# Varying a nanobody against a DUF2249 protein

Our starting design was a nanobody of 124 residues, set against a DUF2249 domain-containing protein from unclassified Gammaproteobacteria.

The target: MPHFPENPLANMAFDPSAIDRTIDLDEPDETAALAQVERLIAEAPPGQCLLLRFPPATGDGRETLFQPLGRFLLEARRAGRIARCLPAADGAGYVIALPASSESD

The starting nanobody: QVQLQESGGGLVQPGGSLRLSCAASGRSIHTYVLGWFRQAPGKGREFVASIFSLTGSADYTDSVKGRFTISRDNAKNTMYLQMNNLKPEDTATYYCARLRRGRSPGDVEGYDHWGQGTQVTVSS

Co-folded model of the target and the binder:
Amino acid sequence: MPHFPENPLANMAFDPSAIDRTIDLDEPDETAALAQVERLIAEAPPGQCLLLRFPPATGDGRETLFQPLGRFLLEARRAGRIARCLPAADGAGYVIALPASSESD
Amino acid sequence: QVQLQESGGGLVQPGGSLRLSCAASGRSIHTYVLGWFRQAPGKGREFVASIFSLTGSADYTDSVKGRFTISRDNAKNTMYLQMNNLKPEDTATYYCARLRRGRSPGDVEGYDHWGQGTQVTVSS
Repeated sequence: MPHFPENPLANMAFDPSAIDRTIDLDEPDETAALAQVERLIAEAPPGQCLLLRFPPATGDGRETLFQPLGRFLLEARRAGRIARCLPAADGAGYVIALPASSESD
Repeated sequence: QVQLQESGGGLVQPGGSLRLSCAASGRSIHTYVLGWFRQAPGKGREFVASIFSLTGSADYTDSVKGRFTISRDNAKNTMYLQMNNLKPEDTATYYCARLRRGRSPGDVEGYDHWGQGTQVTVSS
């Protein structure tokens, strides 16, 4: 099960006006969805803030993208591919921030 | 800083195989999206393949699909391009490079830290 480090970016105040784009993830396959997200991360402008949405569970969040996308985003943050990630309050999305324009790290 | 160096080029017959290597120094390749490009004489650099560092997903230009396979070995800090069933039109200098943030994998202008290139010649 995905597990964010103690005190993840979720402790930061969320500002809805900071979202530059909302992306609805429409891939039914988990592997394809994660590949779509990595492509979005590679192509998004530096410093951009994205809201990634996925379908909520009909009665239980355990069968959604919440856990696998959370694990992926944690790895992406550790690799420096994103700067921050924050779960959406309804459990059906993540807010992510791309690194600022540091051209050639 | 990452530095990239290609190797493994050579002269082969049509239908032959080569494996190109792109060795990285300075930093781990795990953090980068990397790509292979090629340039035939008198032409611009053409996208060949890219590999995403976290998922391992790969993109290929149409003319090499089914014949070329991109891969990487993080322990050796090296990306590979396995080229099978080589054709005369594959003759080119092959380069590896790193995709800058906010750029599309197929966009040659979005890459930096280009290697020096390795020559592949497929002659009948």

Numbering runs sequentially along each chain, without an antibody scheme. All structures and outcomes here were computed, and none was checked by experiment.

The binder's CDR2 lay against two target helices. Phe52 covered the target's Glu38, Arg39 and Ala42, while Ser53, Leu54 and Thr55 hydrogen-bonded to that glutamate and Asp59 paired with that arginine. CDR1 touched the target's Ala79, and CDR3 reached its Ala42, Glu43, Gly80 and Pro99. Each mutant was built on the best design so far, the incumbent, and compared with it.

## 1. F52A + L99I

The binder's Phe52 rested on the target's Glu38, Arg39 and Ala42, while CDR3's Leu99 had no steady partner. If these changes were made, the prediction said, binding would be severely compromised. No reliable pose emerged. Alanine probably left a gap over the helix, though L99I may have contributed.

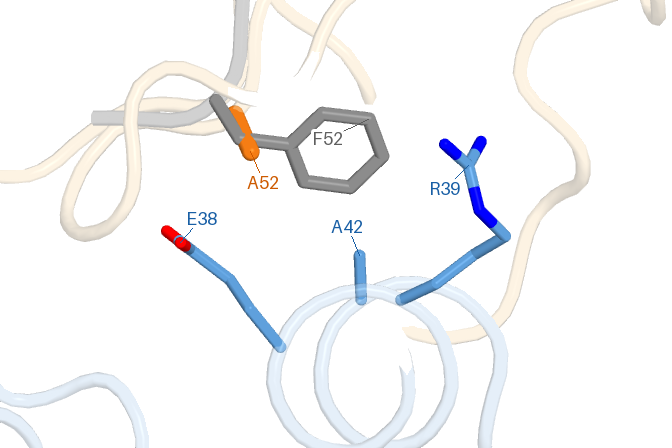
F52A beside target Glu38, Arg39 and Ala42, with the old side chain gray, the new one orange and target residues blue. In every panel, a dashed line is a polar contact in that particular model; the discussion ignores those that don't recur across predictions.

## 2. S28T + H30N + V33A

In CDR1, Ser28 had no lasting contact, His30 grazed the target's Glu75, and Val33 grazed its Ala42 and Arg81. Predicted affinity was higher, and this mutant became the incumbent.

Asn30 hydrogen-bonded to the target's Ser104, while Thr28 and Ala33 held nothing steadily. The binder's Thr31 and Tyr32 gained contacts with target Arg81, although CDR3 lost those with target Gly80 and Glu43. Perhaps CDR1 had settled more snugly, but no single change could take credit.

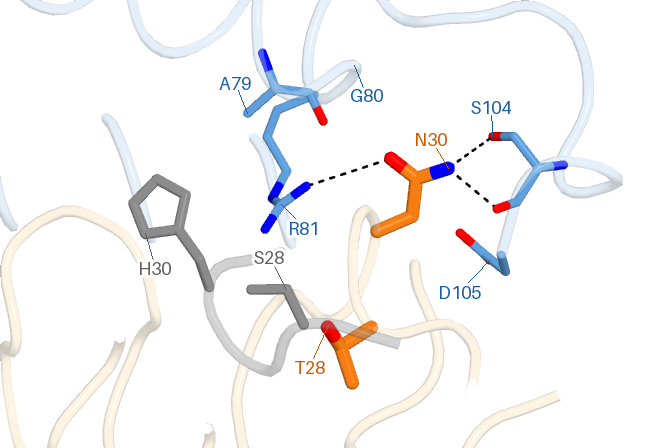
H30N and S28T near target Arg81, Ser104 and Asp105, with the old binder laid onto the new pose.

## 3. Y32R + S57Q + G102E

The binder's Tyr32 lay on target Ala42 and Arg81, Ser57 hydrogen-bonded to target Arg39, and Gly102 bonded backbone to backbone with target Ala42. Bearing these substitutions, the binder was predicted to bind far less strongly, and it found no convincing pose. One suspect was the new arginine, a positive charge beside the target's Arg81.

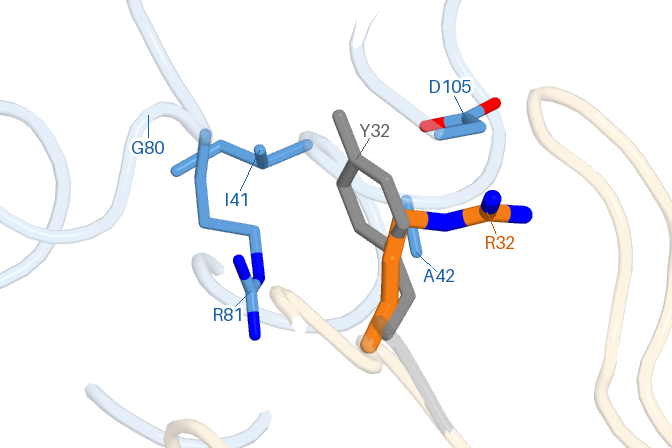
Y32R near target Ala42 and Arg81, with the mutant laid onto the earlier pose.

## 4. T55I + R101Y

The binder's Thr55 hydrogen-bonded to target Glu38 and nestled against Leu34, Ala35 and Phe72. In CDR3, Arg101 touched the target's Pro46 and Ser101. The complex was expected to form much less readily, and could not be modelled with confidence. Isoleucine lacks threonine's hydroxyl, which may have mattered beside a glutamate.

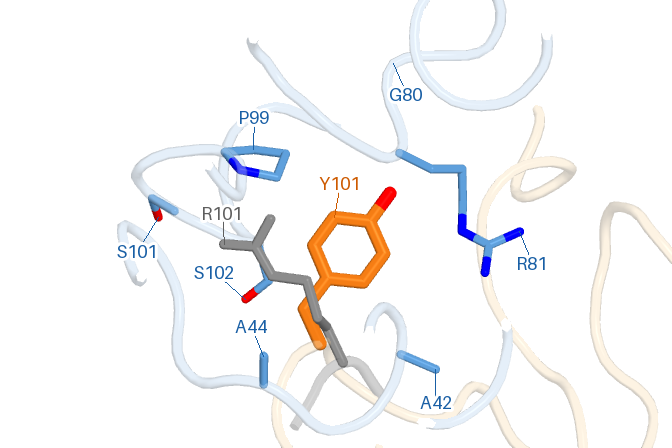
R101Y near target Gly80, Arg81, Pro99 and Ser101.

## 5. S53F + R98T

The binder's Ser53 hydrogen-bonded to target Glu38 through its backbone, and also to target Arg81. Arg98, in CDR3, just brushed target Asp105. With these changes, modelled binding was badly compromised. Phe53 kept the backbone bond but lost the one to Arg81, and Thr98 had no steady partner. A ring probably could not replace a small hydroxyl between two charged residues.

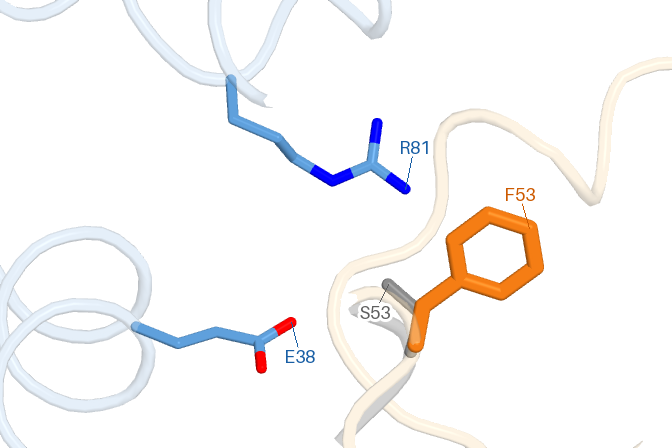
S53F with target Glu38 and Arg81.

## 6. F52I + S57F

Both CDR2 residues met the target's Arg39: Phe52 leaned on it and on Glu38, and Ser57 hydrogen-bonded to it. Predicted affinity was far below the incumbent's, with no dependable pose. Phenylalanine at 57 could not supply serine's bond, and branched isoleucine may have fitted 52 poorly.

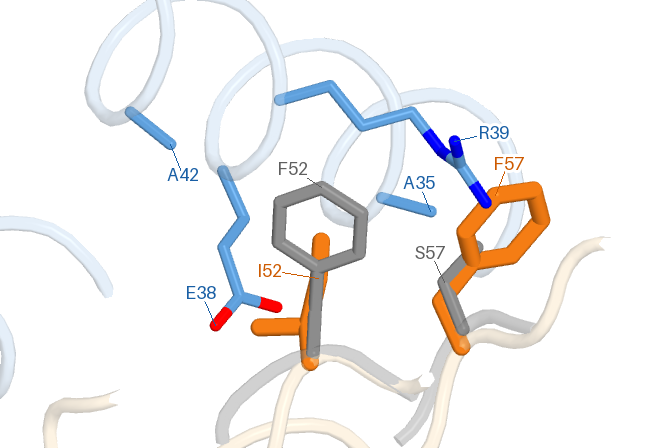
F52I and S57F near target Glu38 and Arg39, with the mutant laid onto the earlier pose.

## 7. L54F + S57V + G102D

The binder's Leu54 sat among target Glu38, Phe72, Glu75 and Ala76, while Ser57 and Gly102 bonded to target Arg39 and Ala42, respectively. So substituted, the binder was expected to hold much more weakly. No trustworthy pose came back. With contacts altered in both CDR2 and CDR3, the cause stayed open.

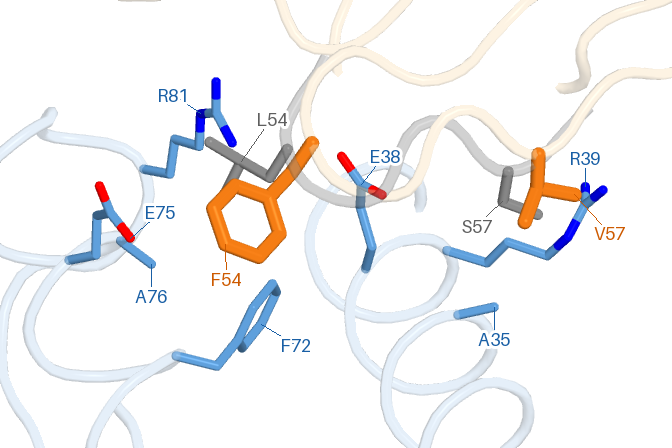
L54F and S57V near target Glu38, Arg39, Phe72 and Ala76.

## 8. N30H + Y32I

In CDR1, Asn30 bonded to target Ser104, and Tyr32 lay on target Ala42 and Arg81. The complex was predicted to form about as readily, so the incumbent stayed. His30 bonded instead to the backbone of target Ala79, and Ile32 kept both of tyrosine's partners. Apparently position 32 did not require an aromatic ring.

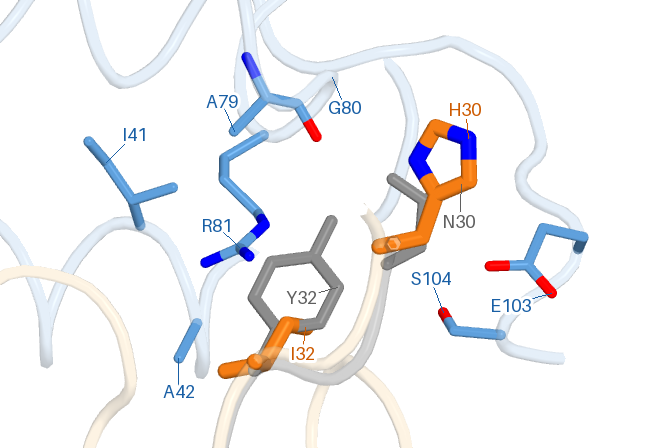
Y32I and N30H near target Ala42, Ala79, Arg81 and Ser104.

## 9. Y32P + F52L

The binder's Tyr32 covered target Ala42 and Arg81, and its Phe52 covered target Glu38 and Arg39. If both were changed, the model suggested, binding would be improved. This mutant took over as the incumbent.

Pro32 touched only Ala42, while Leu52 retained both partners. CDR3 gained contacts: its Arg101 bonded to the backbone of target Gly80, Arg103 bonded backbone to backbone with target Ala42, and Ser104 met target Glu43. Trimming two rings may have let that loop approach, though neither change was tested alone.

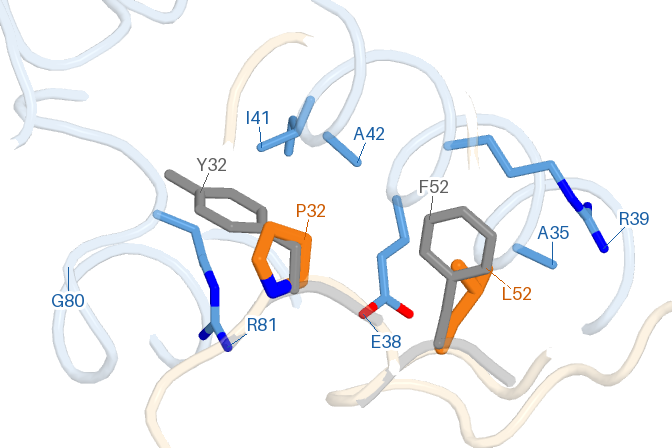
Y32P and F52L with target Glu38, Arg39, Ala42 and Arg81.

## 10. I29G + S53M + L99Y

The binder's Ile29 and Leu99 had no steady contacts, while Ser53 bonded to target Glu38 and Arg81. Computed affinity was lower than the incumbent's. Met53 lost the Arg81 bond, and Gly29 merely grazed target Ala79. Tyr99 bonded to target Ala42, but CDR3's recently gained contacts disappeared, so the tyrosine may have displaced its neighbors.

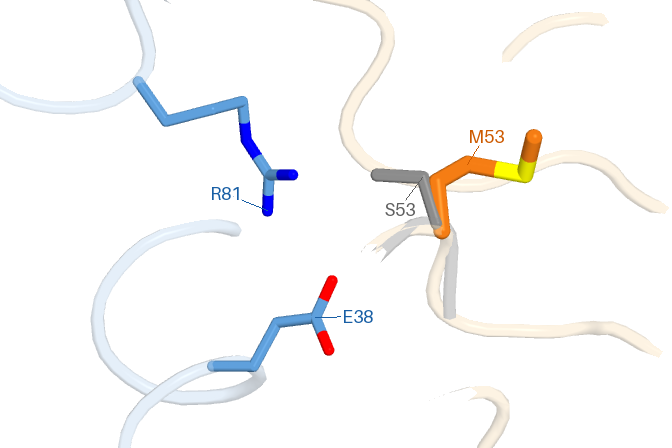
S53M with target Glu38 and Arg81.

## 11. G102K + R103Y

Gly102 and Arg103 of CDR3 both bonded backbone to backbone with target Ala42. Bearing the replacements, the binder had roughly unchanged predicted strength, and the incumbent remained. Both bonds survived, presumably because they needed no particular side chain. Lys102 added contact with target Pro46 and the loop reached target Glu103, but the binder's Pro105 left target Glu43.

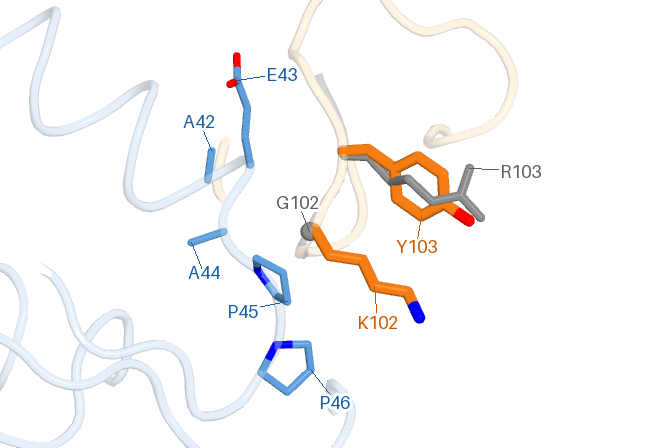
G102K and R103Y beside target Ala42, Glu43 and Pro46.

## 12. D59Y + R98Q + P105K

The binder's Asp59 and Arg98 formed salt bridges with target Arg39 and Asp105, respectively, and its Pro105 rested on target Glu43. The complex was expected to form far less readily, and no pose was credible. Removing both charge pairs together was a plausible cause.

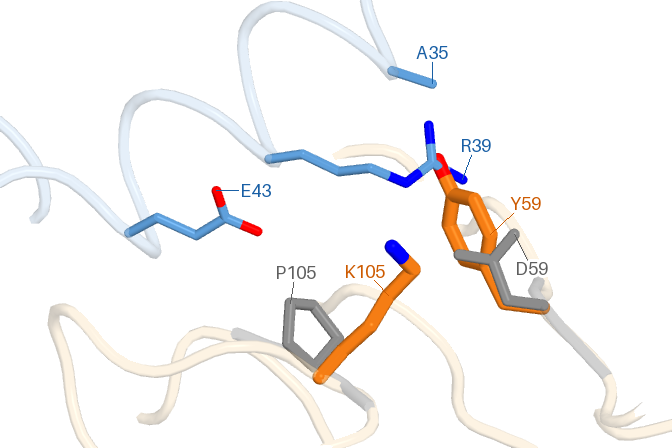
P105K and D59Y near target Arg39 and Glu43, with the mutant laid onto the earlier pose.

## 13. L54F + D59N + S104R

The binder's Leu54 lay between the target's helices, Asp59 paired with target Arg39, and Ser104 touched target Glu43. These changes left predicted binding heavily compromised.

Arg104 kept its contact, but neutral Asn59 lost the salt bridge. Phe54 spread to target Ala79 and Arg81, while the binder's Ser53 lost that arginine and Thr55 left target Phe72. The ring may have crowded its neighbors, compounding the missing charge.

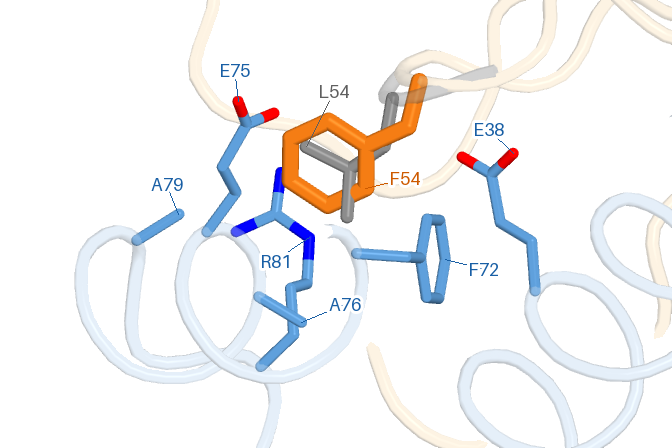
L54F among target Glu38, Phe72, Ala76, Ala79 and Arg81.

## 14. T55I + R101Y

This pair returned on the newer incumbent. Here the binder's Thr55 bonded to target Glu38, and Arg101 bonded to target Gly80, close to the like-charged Arg81. Predicted affinity was much lower.

Ile55 still touched target Leu34 and Phe72, but held Glu38 only through its backbone. Tyr101 lay on target Arg81 and lost the Gly80 bond. Those missing hydrogen bonds probably outweighed any relief from charge repulsion.

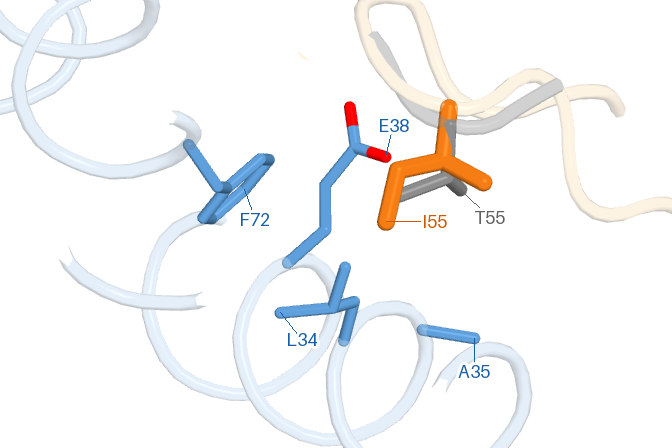
T55I with target Leu34, Ala35, Glu38 and Phe72.

## 15. T31W + S53R + T55Q

The binder's Thr31 and Ser53 bonded to target Arg81, and Ser53 and Thr55 to target Glu38. Carrying these substitutions, the binder was modelled as binding far less strongly. Trp31 and Arg53 both lost their Arg81 bonds, and Gln55 lost threonine's side-chain bond to Glu38. Polarity alone seemed insufficient, with the longer side chains probably overshooting their partners.

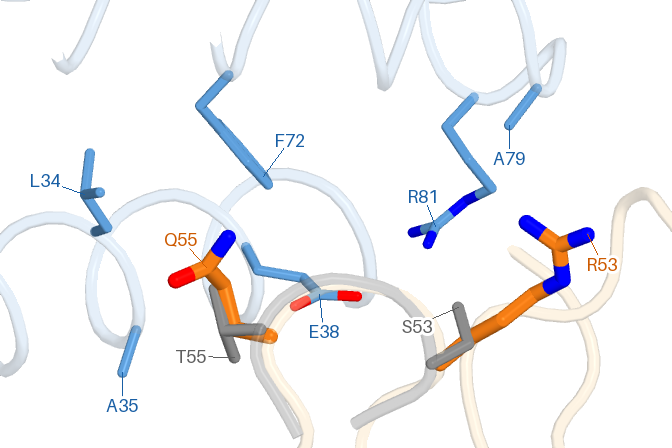
T55Q and S53R near target Leu34, Glu38, Phe72 and Arg81.

## 16. N30H + P32Y + L52W

In this incumbent, Asn30 bonded to target Arg81, Pro32 touched target Ala42, and Leu52 lay on target Glu38 and Arg39. The complex was predicted to form less readily.

His30 turned to target Glu103, Tyr32 regained Arg81, and Trp52 extended to Ala42. Meanwhile CDR3 lost the contacts it had gained with Y32P + F52L, supporting the idea that rings here held it away.

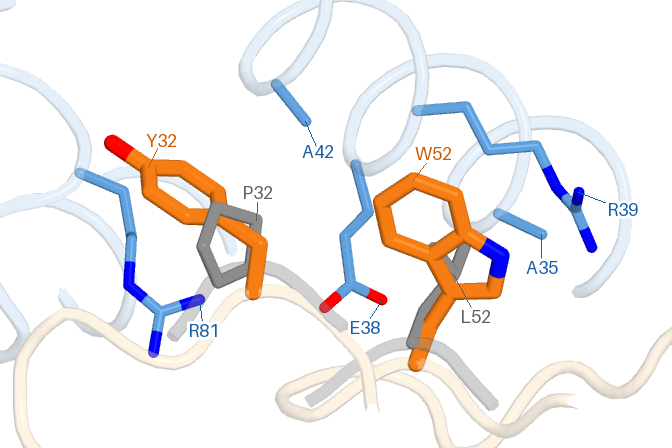
L52W and P32Y with target Glu38, Arg39, Ala42 and Arg81.

## 17. L52K + S57L

The binder's Leu52 rested on target Glu38 and Arg39, and Ser57 bonded to the latter. Were both replaced, binding would be sharply compromised, according to the prediction. No pose was reliable. Lysine may have repelled the arginine, while leucine removed its hydrogen-bond partner.

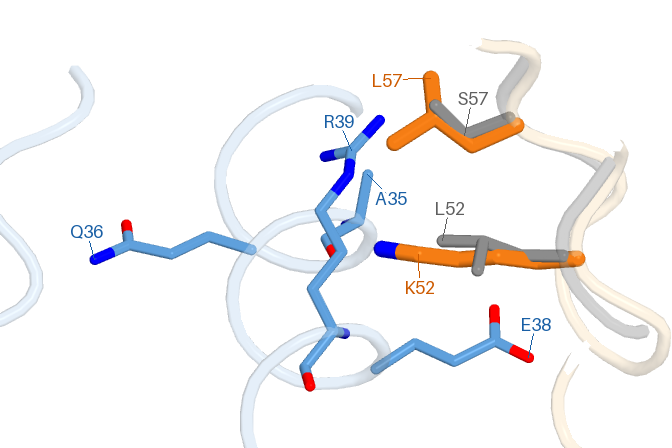
L52K and S57L near target Glu38 and Arg39, with the mutant laid onto the earlier pose.

## 18. T31S + L52F + R103Q

Through their backbones, the binder's Thr31 bonded to target Arg81 and Arg103 to target Ala42. Its Leu52 covered target Glu38 and Arg39. Expected affinity fell below the incumbent's.

Ser31 and Gln103 only skimmed the target, Phe52 reached Ala42, and the binder's Ser104 left target Glu43. Since tyrosine had preserved the backbone bond at 103, the ring at 52 was a reasonable suspect, though unproven.

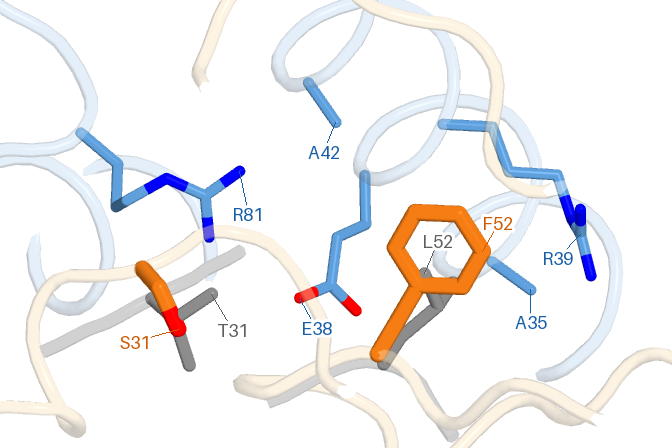
L52F and T31S near target Glu38, Arg39, Ala42 and Arg81.

## 19. L54N + T55A + S57F

The binder's Leu54 and Thr55 both touched target Glu38 and Phe72, and Ser57 bonded to target Arg39. With these substitutions, the binder was predicted to bind much less strongly and had no secure pose. Losing a hydrophobic side chain and two hydroxyls probably stripped CDR2 of its grip.

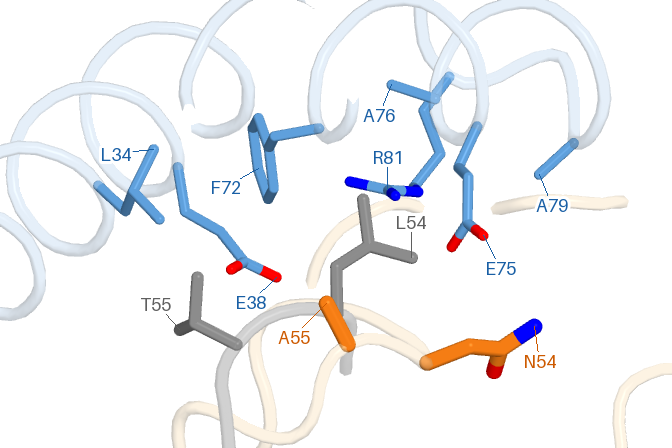
L54N and T55A near target Leu34, Glu38, Phe72 and Ala76.

## What this target wants

The best design was mutant 9, carrying S28T + H30N + Y32P + V33A + F52L. Its modelled interface was confident, and it was predicted to bind far better than the start.

Its sequence: QVQLQESGGGLVQPGGSLRLSCAASGRTINTPALGWFRQAPGKGREFVASILSLTGSADYTDSVKGRFTISRDNAKNTMYLQMNNLKPEDTATYYCARLRRGRSPGDVEGYDHWGQGTQVTVSS

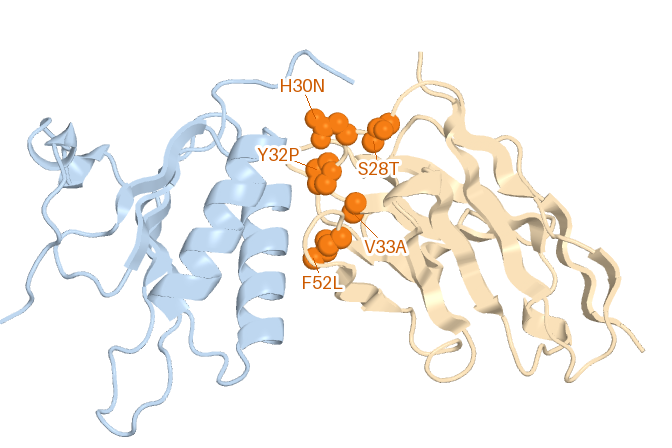
The whole final complex, with the target pale blue, the binder pale orange and side chains differing from the start as orange spheres.

Because changes always came in groups, the lessons for single positions were inferences. The predictions favored a CDR2 fitted closely around the target's Glu38 and Arg39. That meant leucine at binder position 54 against target Phe72 and Ala76, small hydroxyl side chains at 53, 55 and 57 for target Arg81, Glu38 and Arg39, respectively, and aspartate at 59 for the salt bridge. Every mutant that altered one of those positions fared worse.

They also favored compact nonpolar residues at binder positions 32 and 52, proline and leucine, which seemed to leave CDR3 room to reach target Ala42, Glu43 and Gly80. Thr31, Arg98 and Arg101 looked worth keeping in the binder, while 102 and 103 worked through their backbones and tolerated lysine and tyrosine. What the predictions argued against was bulk in place of CDR2's hydroxyls, a very small residue at 52, and new positive charges facing the target's Arg39 or Arg81.